Mutations in a minibinder against a DUF5329 domain-containing protein

Target sequence, from Gammaproteobacteria: MKLYLVIFILWSSTYSLKSAASTAAEIQHLLTFIETSHCQYERNGSLHSARDAKQHISKKYHYYQDDIESAEDFISLTASKSSLSGKPYLIHCSNSKSIKSSEWLLSELKVFRKKK

Starting binder, 75 residues: GFTPEELEILDEIISELEAGNAKLELLETMLDYLKRKIKKYEGTEDEGVYRTFKAVYDEVKRVYEEKKEREARAQ

Predicted starting complex, target first:
């Protein structure tokens, strides 16, 4: 009885660590993607550099980290809309119509997952 | 103490005030939020939280009234 319980606990712990490592890699990729985009980030009607956007989203990640279990949670809780105003974040890249940050990052996440 | 959401929103408010470019609509949203938090913590054991929301409210109100007056004169 006690032996198979210990084996089950070890198996569950190993699975959780693999899942968390995959999620962490995806989040790190998205943060790097934001920072290196050379796009501007619109938040509450103001434009911010890609570097400022990454810093702001990283602060939100710190506040919400206990609620984030997937890269989709990360996007939803930190990079989609202002918690204060409810306005969606918008991305402005050269020669492109602006798009919602959530759509932009979900598209990049799909690309990242395909290369794995 | 503060909730994670309250800390994140306070950080956003402070950042917008430091940038100095918040529009009147955003300042009104901040005041509405801060009024609700002042009421939530008034008379509770969380006096430090109450005082923080009150201090931030007073600063946002000052900025709002100054900006409102400037925009009224420009029209």
């Amino acid at each position: 009885m006690k032996l198979y319980l210990v084996i089950f606990i070890l198996w569950s712990s190993t699975y959780s660590l693999k899942s968390a490592a995959s999620t962490a890699a995806e989040i790190q990729h998205l943060l790097t993607f934001i920072e290196t985009s050379h796009c501007q980030y619109e938040r509450n009607g103001s434009l911010h550099s890609a570097r400022d956007a990454k810093q702001h989203i990283s602060k939100k990640y710190h506040y919400y980290q206990d609620d984030i279990e997937s890269a989709e949670d990360f996007i939803s809780l930190t990079a989609s809309k202002s918690s204060l105003s409810g306005k969606p974040y918008l991305i402005h890249c050269s020669n492109s119509k602006s798009i919602k940050s959530s759509e932009w990052l979900l598209s990049e996440l799909k690309v990242f997952r395909k290369k794995k | 103490g503060f909730t994670p959401e309250e800390l994140e929103i306070l950080d956003e408010i402070i950042s917008e005030l430091e940038a100095g470019n918040a529009k009147l609509e955003l300042l009104e949203t901040m005041l509405d939020y801060l009024k609700r938090k002042i009421k939530k913590y008034e008379g509770t054991e969380d006096e430090g939280v109450y005082r923080t929301f009150k201090a931030v409210y007073d600063e946002v109100k000052r900025v709002y009234e100054e900006k409102k007056e400037r925009e009224a004169r420009a029209q």

The site combined a target helix carrying Lys60, Tyr63 and Tyr64, a loop carrying Ser82, Ser83 and Leu84, and the nearby Arg43 and Asn44. The binder's first helix ran across all three parts, and its second helix met Leu84 and Asn44. All structures here were modeled, and every effect on binding is a prediction drawn from them rather than a measurement.

The first variant combined E8A, A19E, E25D and D58A, and predicted affinity rose. Binder Glu8 had packed against target Lys60, Tyr63 and Tyr64 and hydrogen-bonded to Tyr64 and Ser83, whereas alanine touched only Tyr64. The new Glu19 formed a salt bridge with target Arg43. Position 25 still only grazed the target, and position 58 stayed clear. Binder Pro4 also settled against Tyr64, and Glu12 gained a hydrogen bond to the Ser83 backbone. The added charge pair and an easier fit at position 8 may both have contributed. This became the running best, with all four mutations carried forward.

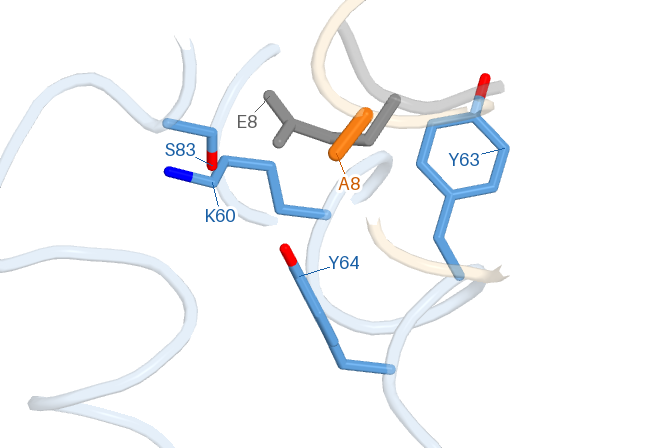
E8A near target Lys60, Tyr63, Tyr64 and Ser83, with the old side chain gray, the new one orange and target residues blue. Throughout, dashed lines are the polar contacts of just the one model drawn; the text follows the consensus of the predictions, so the two can differ.

D11A with L26E was expected to hurt badly. Binder Asp11 had paired with target Lys59 and rested on Tyr63, and alanine gave up the salt bridge and most of that contact. Glu26 still touched target Asn44 but left Leu84, as did binder Ile13. A carboxylate is a poor partner for a leucine, so the variant probably weakened both a charge pair and a hydrophobic cluster.

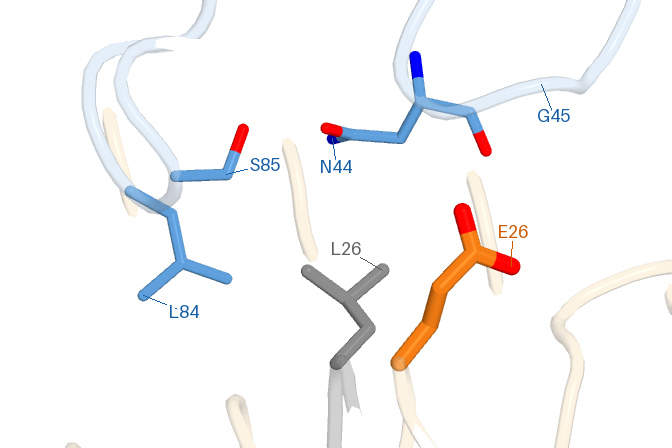
L26E with target Asn44, Gly45, Leu84 and Ser85.

Predicted affinity fell steeply with D11E, E12N, S15W and M30W, and the binder could not be placed reliably. Its Glu12 had hydrogen-bonded to target Asn44, Ser82 and the backbone of Ser83 and Leu84. Asparagine is shorter and neutral, so it may have been unable to hold that network, though two bulky tryptophans and a longer acid at position 11 could also have interfered.

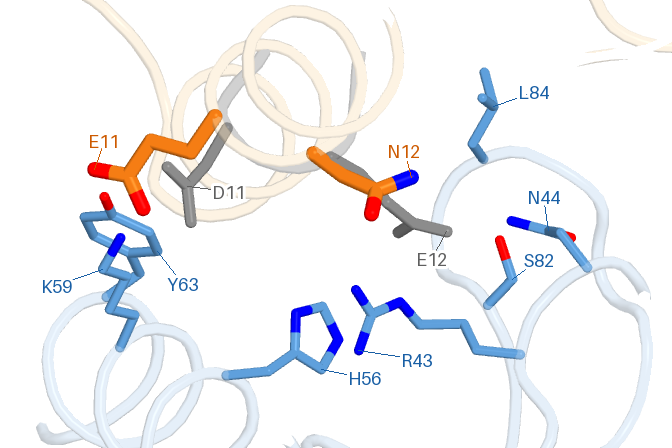
E12N and D11E laid onto the earlier pose, near target Asn44, Lys59, Tyr63 and Ser82.

Pairing E12F with L26M also brought a large predicted loss, with no dependable pose. A phenylalanine side chain cannot accept the hydrogen bonds that binder Glu12 took from the target loop. Methionine kept position 26 hydrophobic, which made the aromatic ring the likelier cause.

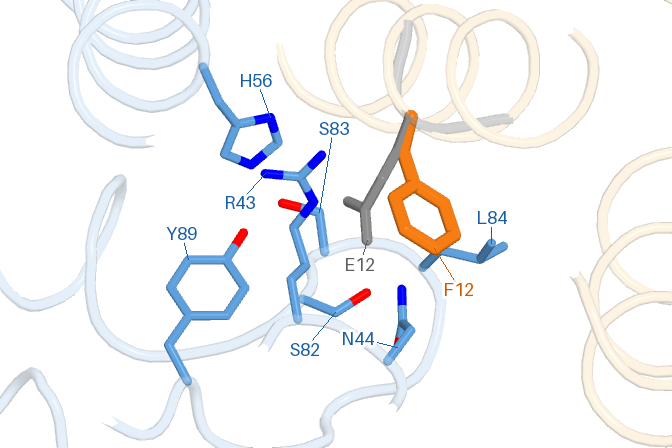
E12F laid onto the earlier pose, among target Asn44, His56, Ser82, Ser83 and Leu84.

The conservative pair I9L and E16D was expected to hurt severely. Binder Leu9 packed on target Ser83 and Leu84 just as isoleucine had, while Asp16 exchanged the hydrogen bond to Asn44 for a salt bridge with Arg43. These contacts did not explain the loss.

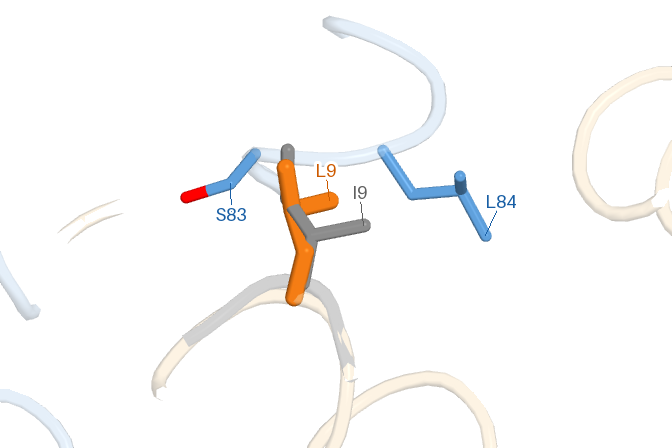
I9L beside target Ser83 and Leu84.

With I9F and L26K, predicted affinity dropped sharply and no convincing complex emerged. Both original binder residues had touched target Leu84. A larger ring on one side and a charged group on the other plausibly spoiled the pocket around it.

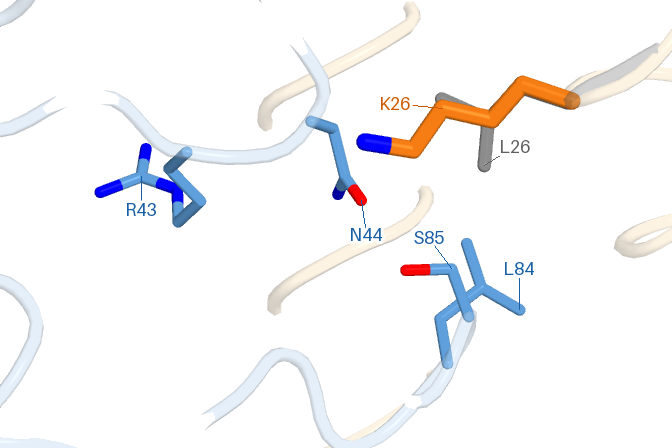
L26K laid onto the earlier pose, near target Arg43, Asn44, Leu84 and Ser85.

E12T, E16N, D25E and M30L together were expected to do major harm, and the binder's position became uncertain. Threonine likely lacked the reach to replace Glu12 at the target loop. The variant also altered binder Glu16, a partner of target Asn44, and Met30, a partner of Leu84, so the blame could not be assigned.

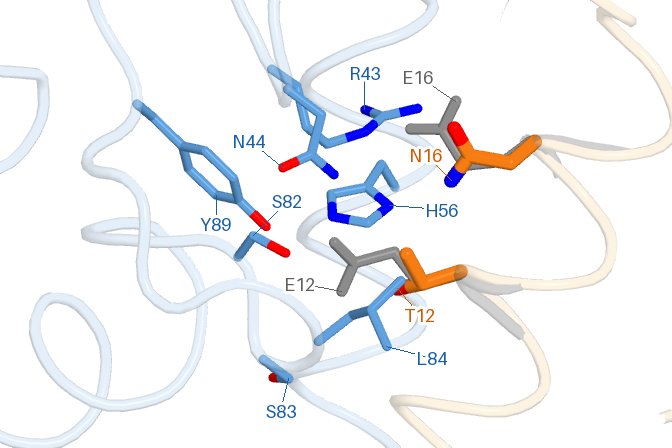
E12T and E16N laid onto the earlier pose, near target Arg43, Asn44, Ser82 and Leu84.

Predicted affinity fell far with E19R and L26K, again without a trustworthy pose. Arginine put a positive charge where binder Glu19 had paired with target Arg43, presumably turning attraction into repulsion. Lysine brought a charge to the position that had covered target Leu84.

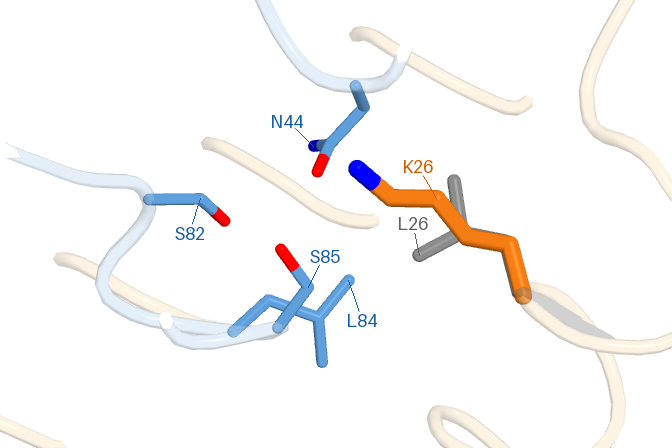
L26K laid onto the earlier pose, with target Asn44, Ser82, Leu84 and Ser85.

A8Q and E12V were expected to hurt greatly, and the model found no settled placement. Binder position 8 had held the similarly sized glutamate in the starting complex, so the larger suspicion fell on valine, which offered no polar group to target Ser82 or the neighboring backbone.

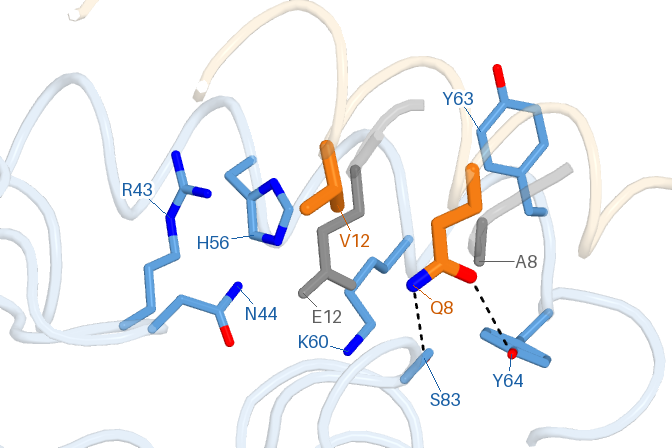
E12V and A8Q near target Asn44, His56, Lys60, Tyr64 and Ser83.

The combination of P4E, A8E, E19A and L26E lowered predicted affinity substantially. Binder Glu8 regained its original contacts, including hydrogen bonds to target Tyr64 and Ser83. However, Glu4 replaced proline's packing on Tyr64 with a negative charge close to target Asp67, and Ala19 lost the Arg43 salt bridge, although binder Glu16 picked one up. Glu26 hydrogen-bonded to target Ser46 but abandoned Leu84. The added polar contacts apparently could not offset lost packing and charge repulsion.

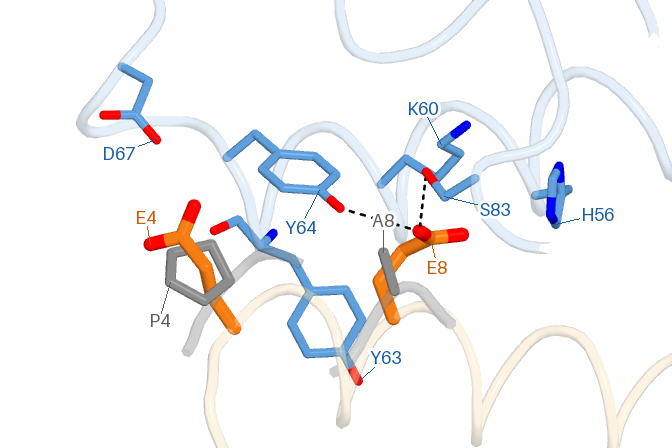
A8E and P4E near target Lys60, Tyr63, Tyr64, Asp67 and Ser83.

L7I with D11T produced a steep fall in predicted affinity. The binder moved to a different pose, in which neither new residue held a steady contact. Its Leu7 and Asp11, one helical turn apart, had both rested on target Tyr63, with Asp11 also pairing with Lys59. Two beta-branched replacements, neither of them charged, may have been unable to anchor this end of the helix.

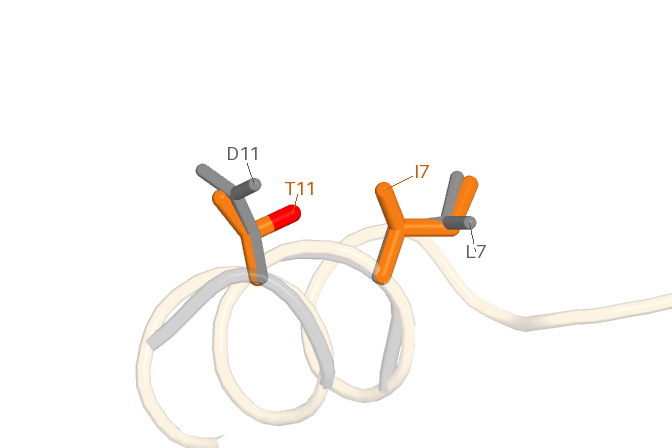
D11T and L7I, with the old binder laid onto the new pose and no target residue close enough to draw.

I13M, E16D, E19L and T29S were expected to hurt considerably. Binder Met13 kept contact with target Leu84, but Ser29, lacking threonine's methyl group, lost it, and so did Leu26. Leu19 packed on target His48, while Asp16 left Asn44 and took over the salt bridge to Arg43. Thinner coverage of Leu84 was a plausible cause.

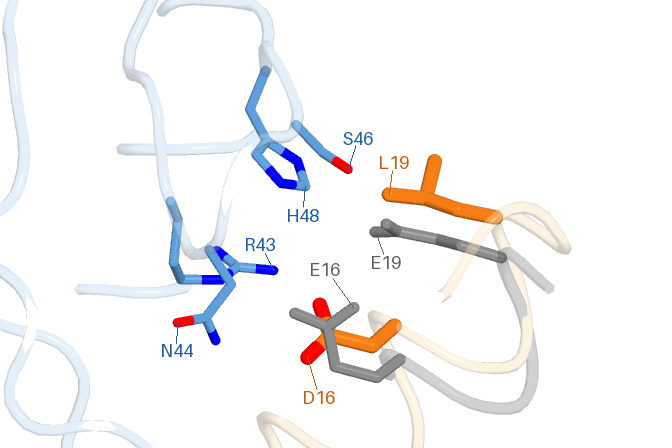
E16D and E19L with target Arg43, Asn44, Ser46 and His48.

Predicted affinity plunged with L7I, I9K, E12T and L26E, and no reliable pose remained. The variant put charges at two binder positions bordering target Leu84, removed the Glu12 carboxylate and reshaped a contact with target Tyr63. Any of these might have been enough.

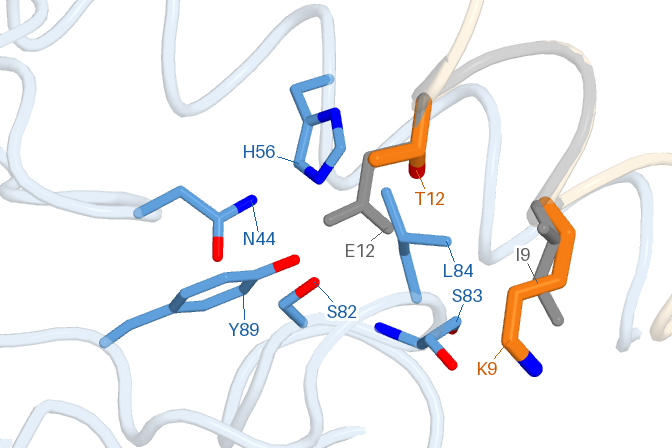
E12T and I9K laid onto the earlier pose, near target Asn44, Ser82, Ser83 and Leu84.

For I9F with D11E, the prediction was a large fall in affinity. Binder Phe9 still packed on target Ser83 and Leu84, and Glu11 kept the Lys59 salt bridge but no longer rested on Tyr63. Binder Thr29 lost Leu84, and Glu12 traded its bond to Asn44 for a salt bridge with Lys60. The larger side chains may have shifted the fit, suggesting that the same charge or hydrophobic character was not sufficient.

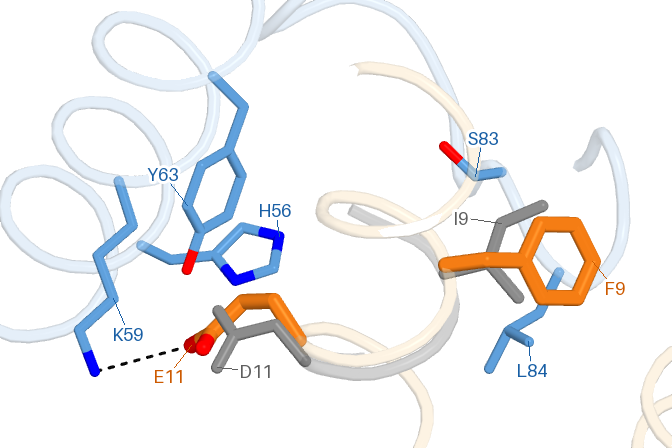
D11E and I9F with target Lys59, Tyr63, Ser83 and Leu84.

E5Q, E12P, E19Q and M30L were expected to hurt heavily, and the complex could not be modeled with confidence. Proline removed the binder's Glu12 hydrogen bonds and probably distorted the first helix. Neutral Gln19 could not form a salt bridge with target Arg43, and the changes at position 5, on the fringe, and position 30, beside target Leu84, could not be judged separately.

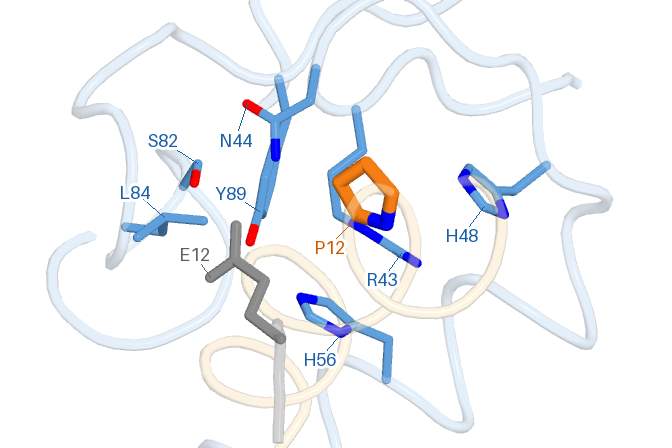
E12P laid onto the earlier pose, near target Arg43, Asn44, His56, Ser82 and Leu84.

A large drop in predicted affinity followed L7F, D11E, I13K and E16D, with the pose left unresolved. Both binder residues on target Tyr63 grew larger, and lysine replaced an isoleucine that had packed on Leu84. Crowding at one patch and charge at the other were reasonable suspects.

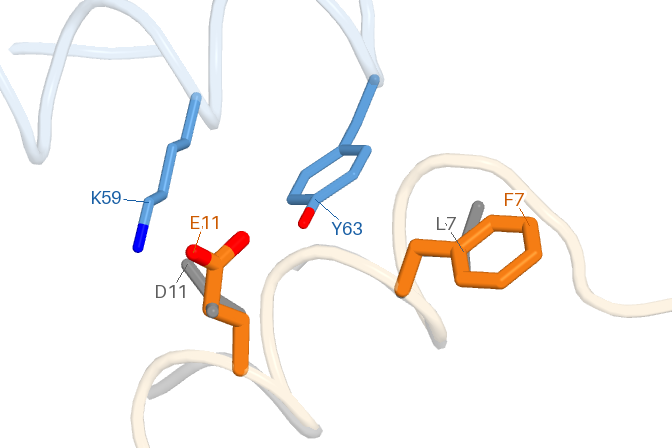
D11E and L7F laid onto the earlier pose, beside target Lys59 and Tyr63.

E19D with L26R was expected to hurt markedly. The shorter binder Asp19 lost target Arg43 and only brushed His48. Arg26 hydrogen-bonded to target Asn44 but gave up Leu84, and binder Ile13 lost Leu84 too, although Tyr33 moved against it. Binder Glu12 and Glu16 both lost their bonds to Asn44. As with glutamate, a charged residue at position 26 seemed to loosen the cluster.

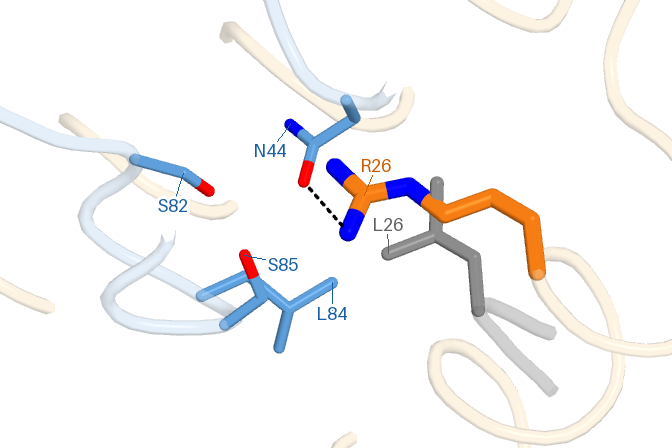
L26R with target Asn44, Ser82, Leu84 and Ser85.

Under L7V and E12R, predicted affinity fell drastically and no firm pose was found. Arginine reversed the charge at binder position 12, placing a hydrogen-bond donor where the target loop apparently needed an acceptor. Valine also shortened the side chain that had reached target Tyr63.

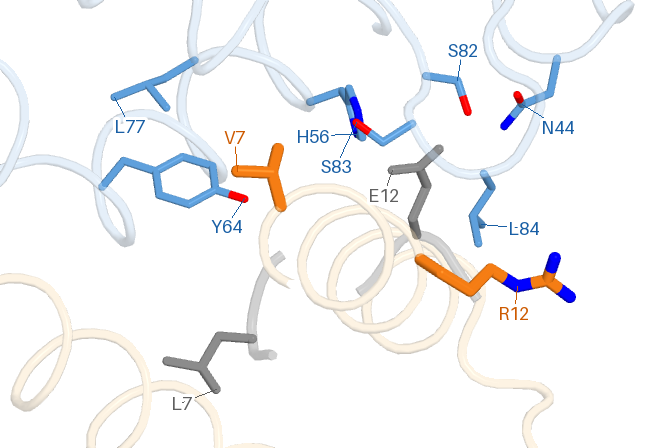
E12R and L7V near target Asn44, His56, Tyr64, Ser82 and Leu84.

I9V with S15T was expected to help. Binder Val9 kept the packing on target Ser83 and Leu84, and Thr15, like serine, only skimmed Arg43. The differences appeared elsewhere: binder Ala8 gained contact with target Lys60, and Glu12 packed on His56 and paired with Lys60, while Glu16 lost its bond to Asn44. The smaller valine may have let the helix seat better, but similar contacts had appeared in losing variants, so they did not fully explain the gain. Both mutations were kept in the new running best.

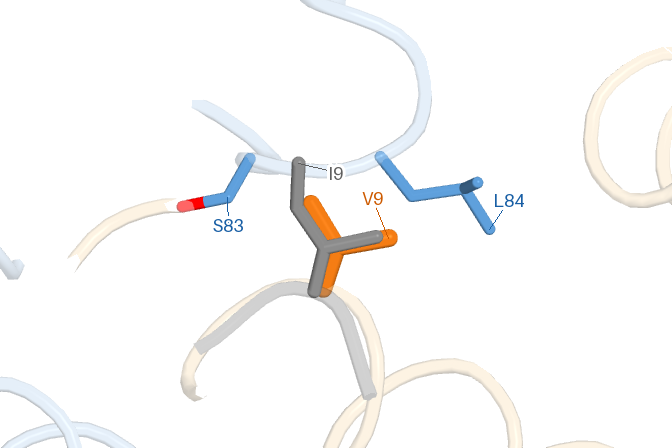
I9V beside target Ser83 and Leu84.

That variant was the best overall, with higher predicted affinity than the start and a confidently modeled interface. It carried E8A, I9V, S15T, A19E, E25D and D58A.

Final binder: GFTPEELAVLDEIITELEEGNAKLDLLETMLDYLKRKIKKYEGTEDEGVYRTFKAVYAEVKRVYEEKKEREARAQ

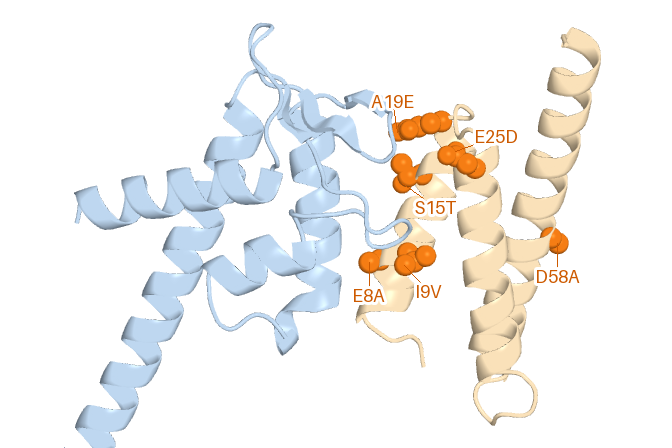
The final complex, with the target pale blue, the binder pale orange and side chains that differ from the start shown as orange spheres.

No mutation was tested alone, so the preferences of this target rest on recurring patterns. The predictions favored glutamate at binder position 12 most clearly. In the final model it hydrogen-bonded to target Ser82 and the Ser83 backbone and paired with Lys60, and every variant that replaced it lost a reliable pose.

They also favored enclosing target Leu84 with binder Val9, Ile13, Leu26, Thr29 and Met30. Position 9 did best with a compact beta-branched residue, and every variant with a charge at 9, 13 or 26 fared much worse. Along the target helix, the favored arrangement was binder Leu7 and Asp11 on Tyr63, Asp11 paired with Lys59, and small nonpolar Pro4 and Ala8 on Tyr64. Glutamate at position 19, near target Arg43, was also favored, though less certainly, since its salt bridge was not among the final model's steady contacts.

The predictions argued against an acid near target Asp67, a positive charge facing Arg43, and changing the length of the acids at binder positions 11, 16 and 19. They also gave no support to trading packing on Leu84 for an extra hydrogen bond or salt bridge.